The target was a DUF4194 domain-containing protein from Pseudomonadota.

Target sequence: MTLNETLHAQLSLHALSLERFREIVARLFAVGIVMREEDGVEQRLYDDARRIEACLGDYFQLGGFRLEHNLKGEFFRLYAPGAEVPGLPEDGLEPVPGLRARLSPDFVAAALALRFQYQQGLAEGGSRLTDSGEVLTRFEELSATLQTQLKRALPPTSVERQRLLNELKRHRLIRLAANFSMDDEDALLAIRPTILGIISDDMLEAALESEPLAVGSEAAADEEQGDLQGTLDEMPEDALEDSLEAAHKEGSIE

Starting nanobody, numbered sequentially along the chain: QVQLQESGGGLVQPGGSLRLSCAASGSIFGFSLVGWYRQAPGKQREQVATILRTGRTYYADSVKGRFTISRDNAKNTVYLQMNSLKPEDTAVYYCNAVDLSRGGQIYESWGQGTQVTVSS

The two are predicted to dock like this:
């Protein structure tokens, strides 16, 4: 029996088409995450993916990927070969050039600042913590945390800042207000618990202990199997930053 | 979106009490956080009290033990009972509601504010 015949039999047991399976796989390769509460499309993809979780896991494992399911958060996250996964041992594989999305230095710094604020939100008795595990913060506080904790500023132009925020949203790390404006110091952000799947306590501690990164090179932090190359996104390796970007994580994906 | 209207502010002597109300134009039951902020002249707006959908509450240290937040979902109203009022409680009090239930975006609503003045 071929792999395709086995897959078809499994999909038929769960009343799922090969087309739906391809749609789930494509989303995970392109974005790195399928999250039920993101929108109606992701809700349907998540519910279907859950029914065939073992089949999806086996499929990705053949390629050296790891598919992780967070039941409480109702999301699946895909990790590329050689990626550092919070809470799991190393897979013993080499990172594949071009599969890990290259995370810009600005993205890495912002993610670390958000991870730090998330930890503070947990520690503060839950004043900003929602029932769904998100931490509310203001855009001004992100800027302040970058400066005080990481000795960095947000990108200098509004275009670059918006691109940064869009990338953070694409990775399901934040929500923005529907009428968000960077000129509004009260602009509300929500930091999503998915950030724990990218930046562990150990990674945060290491980043806070190290010297601020010299950024200005594309030395980065990593980009795809064949067809994943097409829609990049961004992004390489470096000392600390490889581990931070691996969640790509997103598995390139991003 | 949901419109919020505060009421119940006014002038009160130190040690007195006031009860603020925040009436919503629609259901606030599903909102992730509903609560009260205040802003004194020349100062930043600060969080005073919050109540979650589950009933969990938060209070700023400066009001803990003196203020109580509650809500009535049938009336779409949130209350702030303020006891043992002090001059430093003088501010405009704003109702705030945050809805995270609609996709990947946040919907936040603010009331227009109600003045509370505590003076002898």
């Amino acid at each position: 029996m071929t792999l395709n015949e086995t897959l078809h039999a499994q999909l038929s047991l769960h009343a799922l088409s090969l087309e739906r399976f391809r749609e789930i796989v494509a989303r995970l390769f392109a974005v790195g995450i399928v999250m039920r509460e993101e929108d109606g499309v992701e809700q349907r993809l998540y519910d279907d993916a859950r029914r065939i979780e073992a089949c999806l896991g086996d499929y990705f494992q053949l390629g050296g990927f790891r598919l992780e399911h967070n039941l409480k958060g109702e999301f699946f996250r895909l990790y590329a070969p050689g990626a550092e996964v919070p809470g799991l041992p190393e897979d013993g594989l080499e990172p594949v050039p071009g599969l890990r999305a290259r995370l810009s230095p600005d993205f890495v710094a912002a993610a670390l600042a958000l991870r730090f604020q998330y930890q503070q939100g947990l520690a503060e008795g839950g004043s900003r913590l929602t029932d769904s595990g998100e931490v509310l913060t203001r855009f001004e506080e992100l800027s302040a945390t970058l400066q005080t904790q990481l000795k960095r500023a947000l990108p200098p132009t509004s275009v670059e800042r918006q691109r940064l925020l869009n990338e953070l949203k694409r990775h399901r790390l934040i929500r923005l207000a529907a009428n968000f404006s960077m000129d509004d110091e009260d602009a509300l952000l929500a930091i999503r618990p998915t950030i724990l799947g990218i930046i562990s306590d150990d990674m945060l501690e290491a980043a806070l202990e190290s010297e601020p990164l010299a950024v200005g090179s594309e030395a980065a932090a990593d980009e795809e199997q064949g067809d994943l190359q097409g829609t990049l996104d961004e992004m390489p390796e470096d000392a600390l930053e490889d581990s931070l970007e691996a969640a790509h994580k997103e598995g390139s994906i991003e | 979106q949901v419109q919020l209207q505060e009421s119940g502010g006014g002038l009160v002597q130190p040690g007195g009490s006031l009860r603020l109300s925040c009436a919503a134009s629609g259901s606030i039951f599903g909102f992730s956080l509903v609560g009260w902020y205040r802003q004194a002249p020349g100062k930043q707006r600060e969080q005073v009290a919050t109540i979650l959908r589950t009933g969990r509450t938060y209070y700023a240290d400066s009001v803990k033990g003196r203020f109580t937040i509650s809500r009535d979902n049938a009336k779409n109203t949130v209350y702030l009972q303020m006891n043992s009022l002090k001059p430093e409680d003088t501010a405009v009090y704003y109702c705030n509601a945050v809805d995270l239930s609609r996709g990947g975006q946040i919907y936040e609503s603010w009331g227009q504010g109600t003045q509370v003045t505590v003076s002898s």

All structures and effects described here came from computation, not from experiment.

The first design combined L52F, Y58M and L100P, and was predicted to bind far worse. The nanobody's Leu52 and Tyr58 had rested on the target's Asp131 and Ser127, while Leu100 had lain against Thr130 and made a backbone hydrogen bond to Arg175. No reliable pose emerged, so the cause remained unclear.

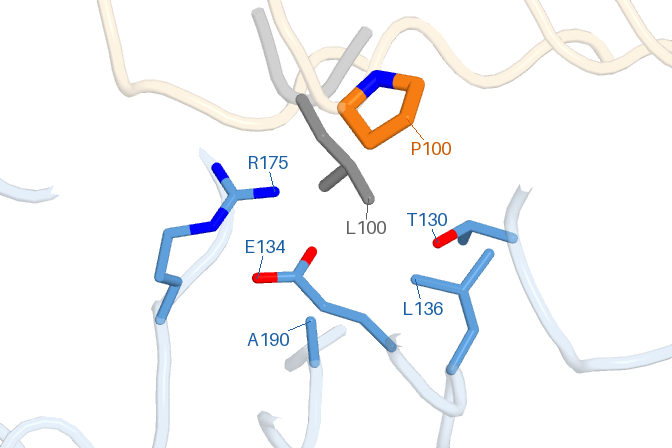
L100P near the target's Thr130 and Arg175, with the old side chain in gray, the new one in orange and target residues in blue. These views use one predicted model apiece and draw its polar contacts as dashes; the text counts only contacts that most of the models share.

R53Y, Y107F and E108W were computed to be strongly unfavorable, and the binding position was again uncertain. In CDR3, Glu108 had formed a salt bridge with the target's Arg138, which tryptophan could not replace. Tyr107 had leaned on the target's Ala178, while Arg53 had only grazed Asp131.

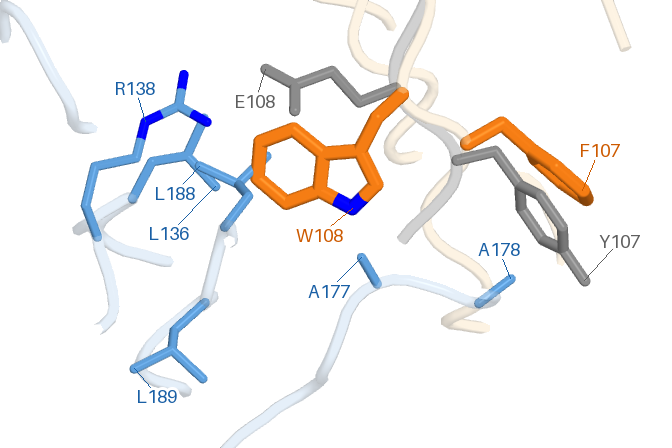
E108W and Y107F near the target's Arg138 and Ala178, overlaid on the earlier pose.

T54H, I106L and Y107E were expected to hurt. In CDR2, His54 lost both hydrogen bonds that threonine had made to the target's Asp131. Leu106 lost a backbone bond to the target's Leu176 and contact with Ala190, and Glu107 hardly reached Ala178. A new salt bridge from Arg53 to Asp131 apparently did not compensate.

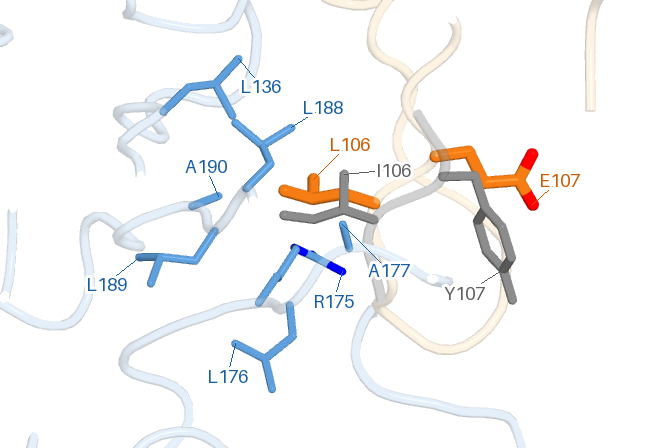
I106L and Y107E beside the target's Leu176, Leu188 and Ala190.

Y58W, G104N and Q105E were predicted to be advantageous, and all three entered the baseline. Tyrosine had packed only on the target's Ser127, whereas the larger Trp58 also covered Gly126 and hydrogen bonded to the Glu124 backbone. Asn104 added a hydrogen bond to the target's Glu38, and Glu105 stayed on Ala178. Either new bond may have contributed.

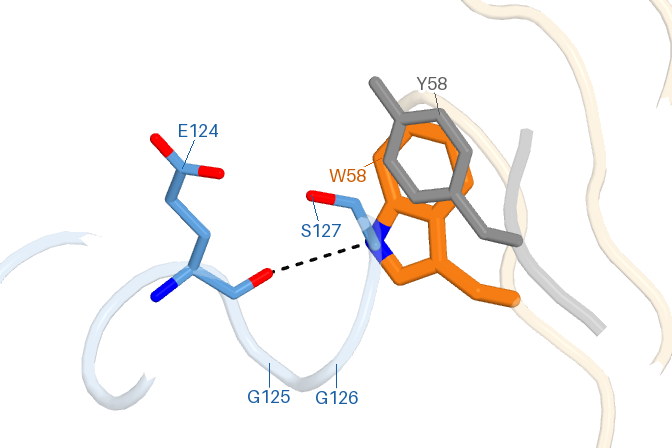
Y58W beside the target's Glu124, Gly126 and Ser127.

With W58M, E105A and Y107F, predicted binding became much worse. Met58 kept the packing but lost the bond to the target's Glu124, and Thr54 lost its backbone bond to Asp131. Ala105 and Phe107 both still met the target's Ala178, so their contacts explained little.

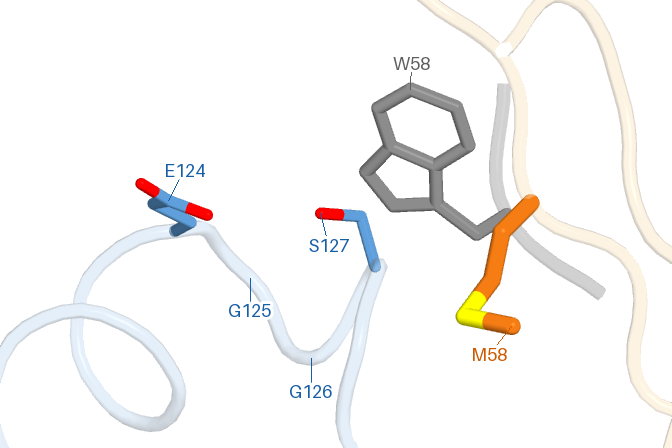
W58M beside the target's Glu124, Gly126 and Ser127.

L52F, L100D and I106L were computed to be favorable and were carried into the baseline. Phe52 packed on the target's Thr130 instead of Asp131. Asp100 kept the backbone bond to the target's Arg175, though it lost some packing and sat near the like-charged Glu134. This time Leu106 preserved all of isoleucine's contacts. Elsewhere, the nanobody's Leu33 regained the target's Leu136, and Arg45 paired with Asp186. No single change could be credited.

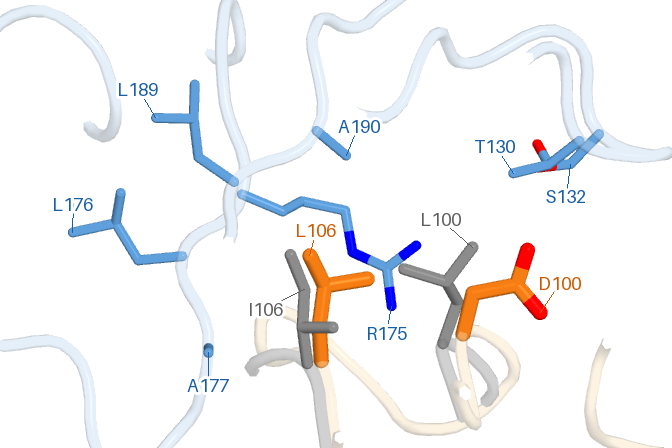
I106L and L100D near the target's Thr130, Arg175 and Leu176.

The design carrying R102S, N104S and Y107A was predicted to bind worse. Ser102 gained a backbone bond to the target's Arg175, and position 104 remained only loosely in contact. Ala107, however, no longer reached the target's Ala178, suggesting that the tyrosine's bulk had been useful.

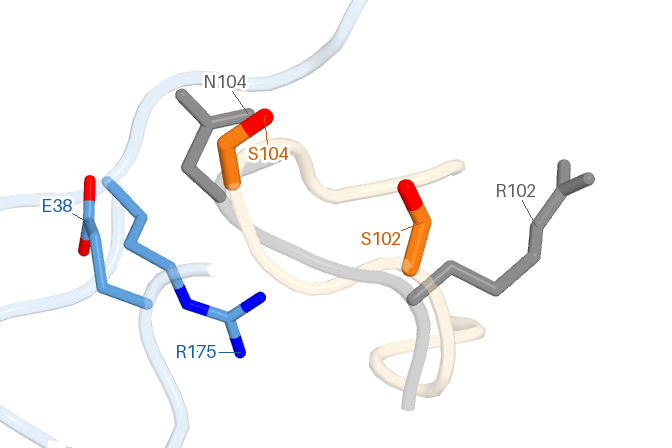
N104S and R102S near the target's Glu38 and Arg175.

F52E, V98I and E105M were predicted to be damaging. Glu52 gave up the packing on the target's Thr130 and put a negative charge near Asp131, which lost its hydrogen bonds to the nanobody's Arg53 and Thr54 but gained a salt bridge to Arg53. Met105 dropped a backbone bond to the target's Arg175, while Ile98 matched valine's contacts.

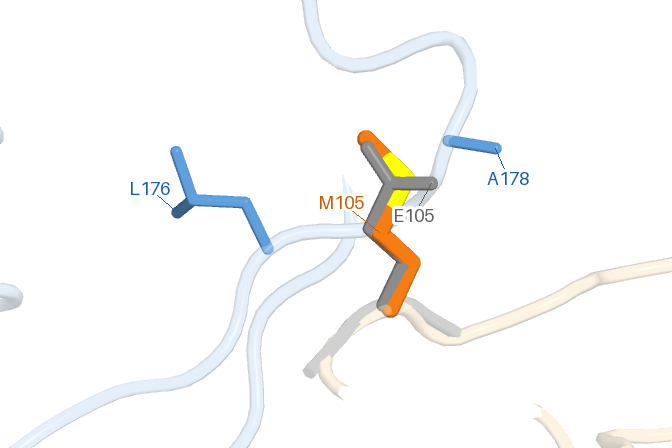
E105M beside the target's Leu176 and Ala178.

T57L, W58Y and V98I were computed to be neutral, so the baseline stood. Position 57 had no lasting contact either way. Tyr58 packed on the target's Ser127, which by then was tryptophan's only contact too. Ile98 kept the target's Leu188 but lost Leu136.

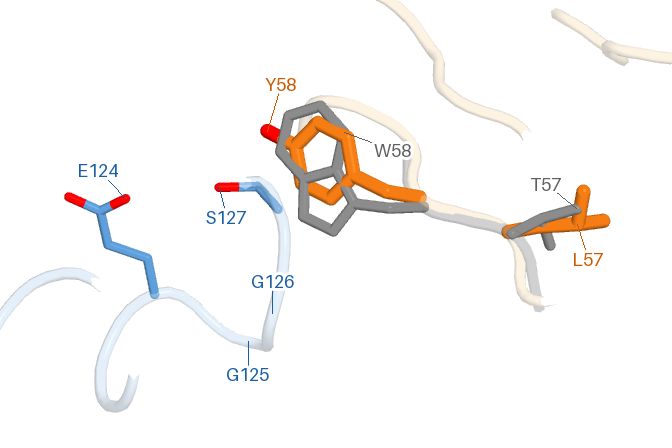
W58Y and T57L near the target's Gly126 and Ser127.

S32I, W58Y and R102P were predicted to be tolerated, without a gain. Ile32 in CDR1 reached the target's Thr130, Tyr58 held Ser127, and Pro102 gave up only a glancing contact with Arg175. The nanobody's Asp100 gained a salt bridge to Arg175 while Arg45 lost its bridge to Asp186, perhaps an even trade.

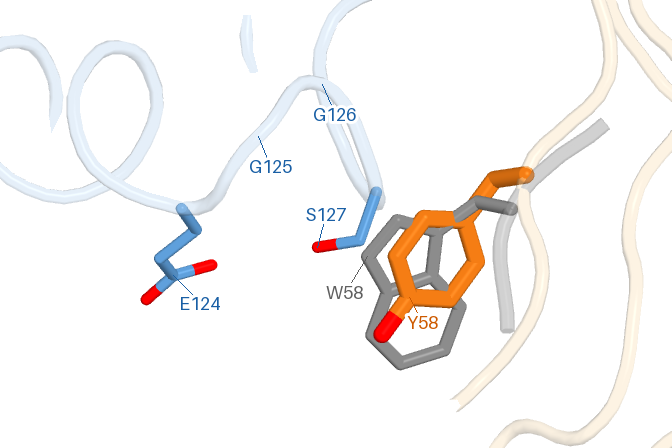
W58Y beside the target's Gly126 and Ser127.

F52T, R56K and W58H were expected neither to help nor to hurt. Lys56 lost arginine's salt bridge to the target's Asp131 and its bonds to the Gly126 and Leu129 backbone. New hydrogen bonds, from Thr52 to the target's Asp131 and from His58 to the Glu124 backbone, may have offset this.

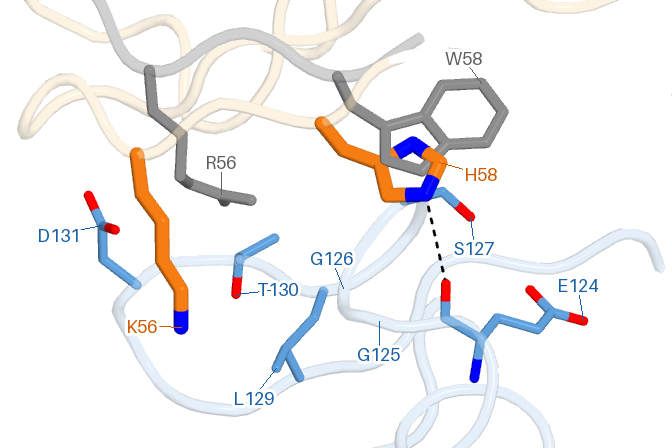
W58H and R56K near the target's Glu124, Leu129 and Asp131.

N104F, E105W and E108T were computed to be highly unfavorable, and no dependable pose was found. Two large rings had replaced polar residues near the target's Arg175 and Ala178, and threonine removed the charge that had paired with Arg138. Crowding, the missing salt bridge or both could have been responsible.

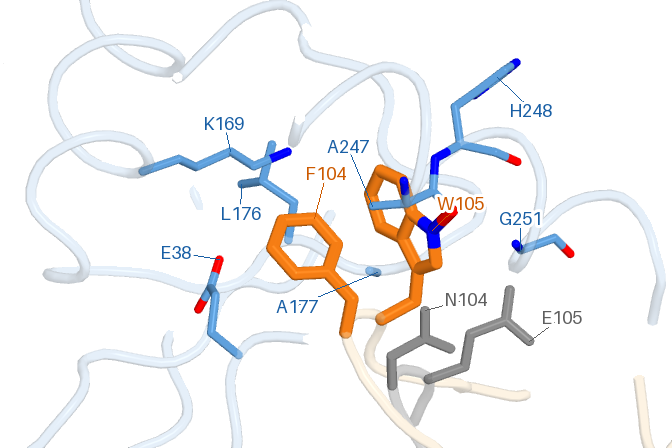
E105W and N104F near the target's Glu38, Leu176 and Ala177.

Predicted binding was essentially unchanged by L33I, W58Y and V98I. Ile33 kept the target's Thr130, Tyr58 kept Ser127 and Ile98 kept Leu188. Both isoleucines lost contact with the target's Leu136, suggesting some leeway in how that residue was covered.

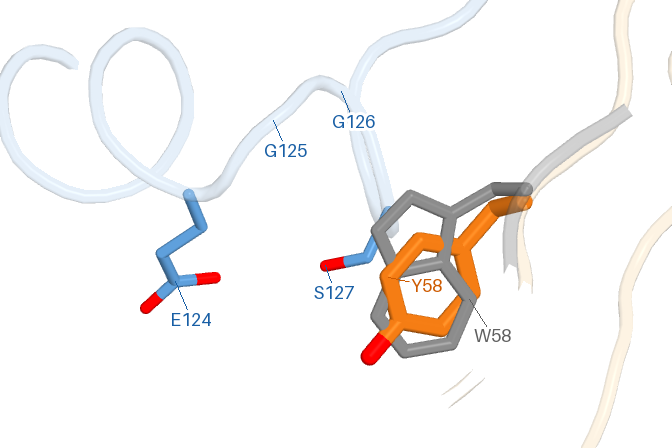
W58Y beside the target's Glu124 through Ser127.

L33F, S101G and L106F were predicted to be severely damaging. Phe106 added contact with the target's Leu136 but lost the backbone bond to Leu176, and Val98 came away from Leu188, as though the ring was too large for the site. Phe33 lost the target's Thr130, while position 101 had no stable contact before or after.

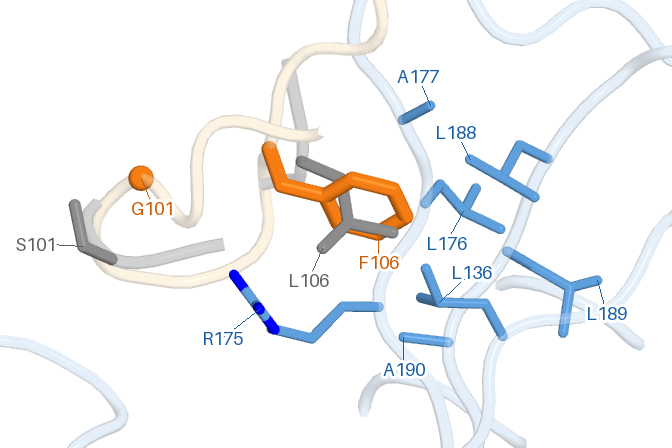
L106F and S101G near the target's Leu136, Leu176 and Leu188.

F52N, D100E and G103A were expected to hurt. The longer Glu100 formed a salt bridge with the target's Arg175 and a hydrogen bond with Ser132, but lay near both Asp131 and Glu134, which share its charge. Positions 100 and 103 lost their backbone bonds to Arg175. Asn52 shifted from the target's Thr130 to Asp131, and Thr54 lost all contact with that aspartate.

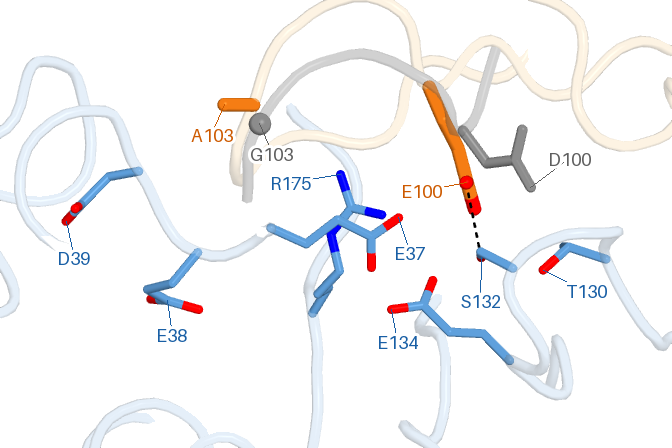
D100E and G103A near the target's Ser132, Glu134 and Arg175.

The design with F52Y, T54G and D100W was predicted to bind much worse. Tyr52 traded packing on the target's Thr130 for bonds to the Gly126 and Ser127 backbone, and Gly54 kept only its backbone bond to Asp131. Trp100 packed more widely than aspartate, but positions 100, 103 and 105 all lost their backbone bonds to the target's Arg175, which probably outweighed the extra surface.

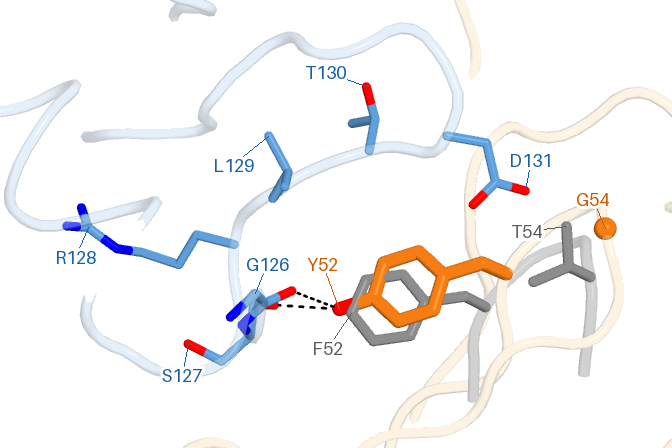
F52Y and T54G near the target's Ser127, Thr130 and Asp131.

The best design overall was the baseline carrying L52F, Y58W, L100D, G104N, Q105E and I106L. It had a confidently modelled interface and was predicted to bind far better than the starting nanobody.

Its sequence: QVQLQESGGGLVQPGGSLRLSCAASGSIFGFSLVGWYRQAPGKQREQVATIFRTGRTWYADSVKGRFTISRDNAKNTVYLQMNSLKPEDTAVYYCNAVDDSRGNELYESWGQGTQVTVSS

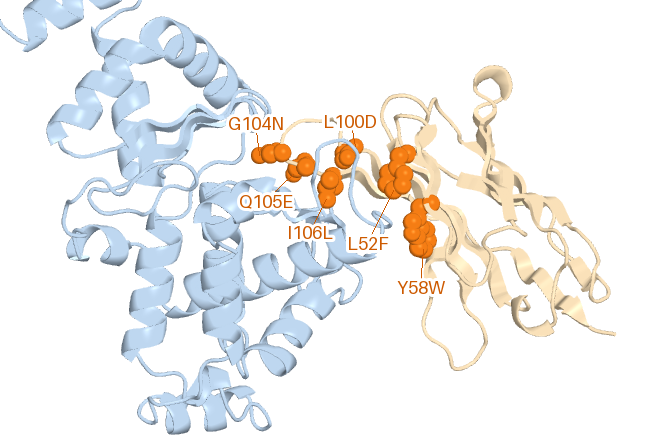
The whole final complex, with the target in pale blue, the nanobody in pale orange and the changed side chains as orange spheres.

Although changes were always tested in groups, the predictions favored a recognizable pattern. In CDR3, position 106 suited leucine or isoleucine, packed among the target's Leu176, Leu188 and Ala190 with backbone bonds to Leu176 and Ala178. Around it, the favored designs kept Tyr107 on the target's Ala178, Glu108 paired with Arg138, and backbone bonds from Asp100 or Leu100 and from Gly103 to Arg175.

In CDR2, the predictions favored Thr54 hydrogen bonded to the target's Asp131, and an aromatic residue at 58 against Ser127, whether tryptophan, tyrosine or histidine. Phenylalanine or threonine fitted at 52, and aliphatic side chains served at 33 and 98. The changes to avoid, judging by the designs that carried them, were methionine at 58, proline at 100, bulky rings at 100 or 104 to 106, and replacements of Thr54, Tyr107 or Glu108.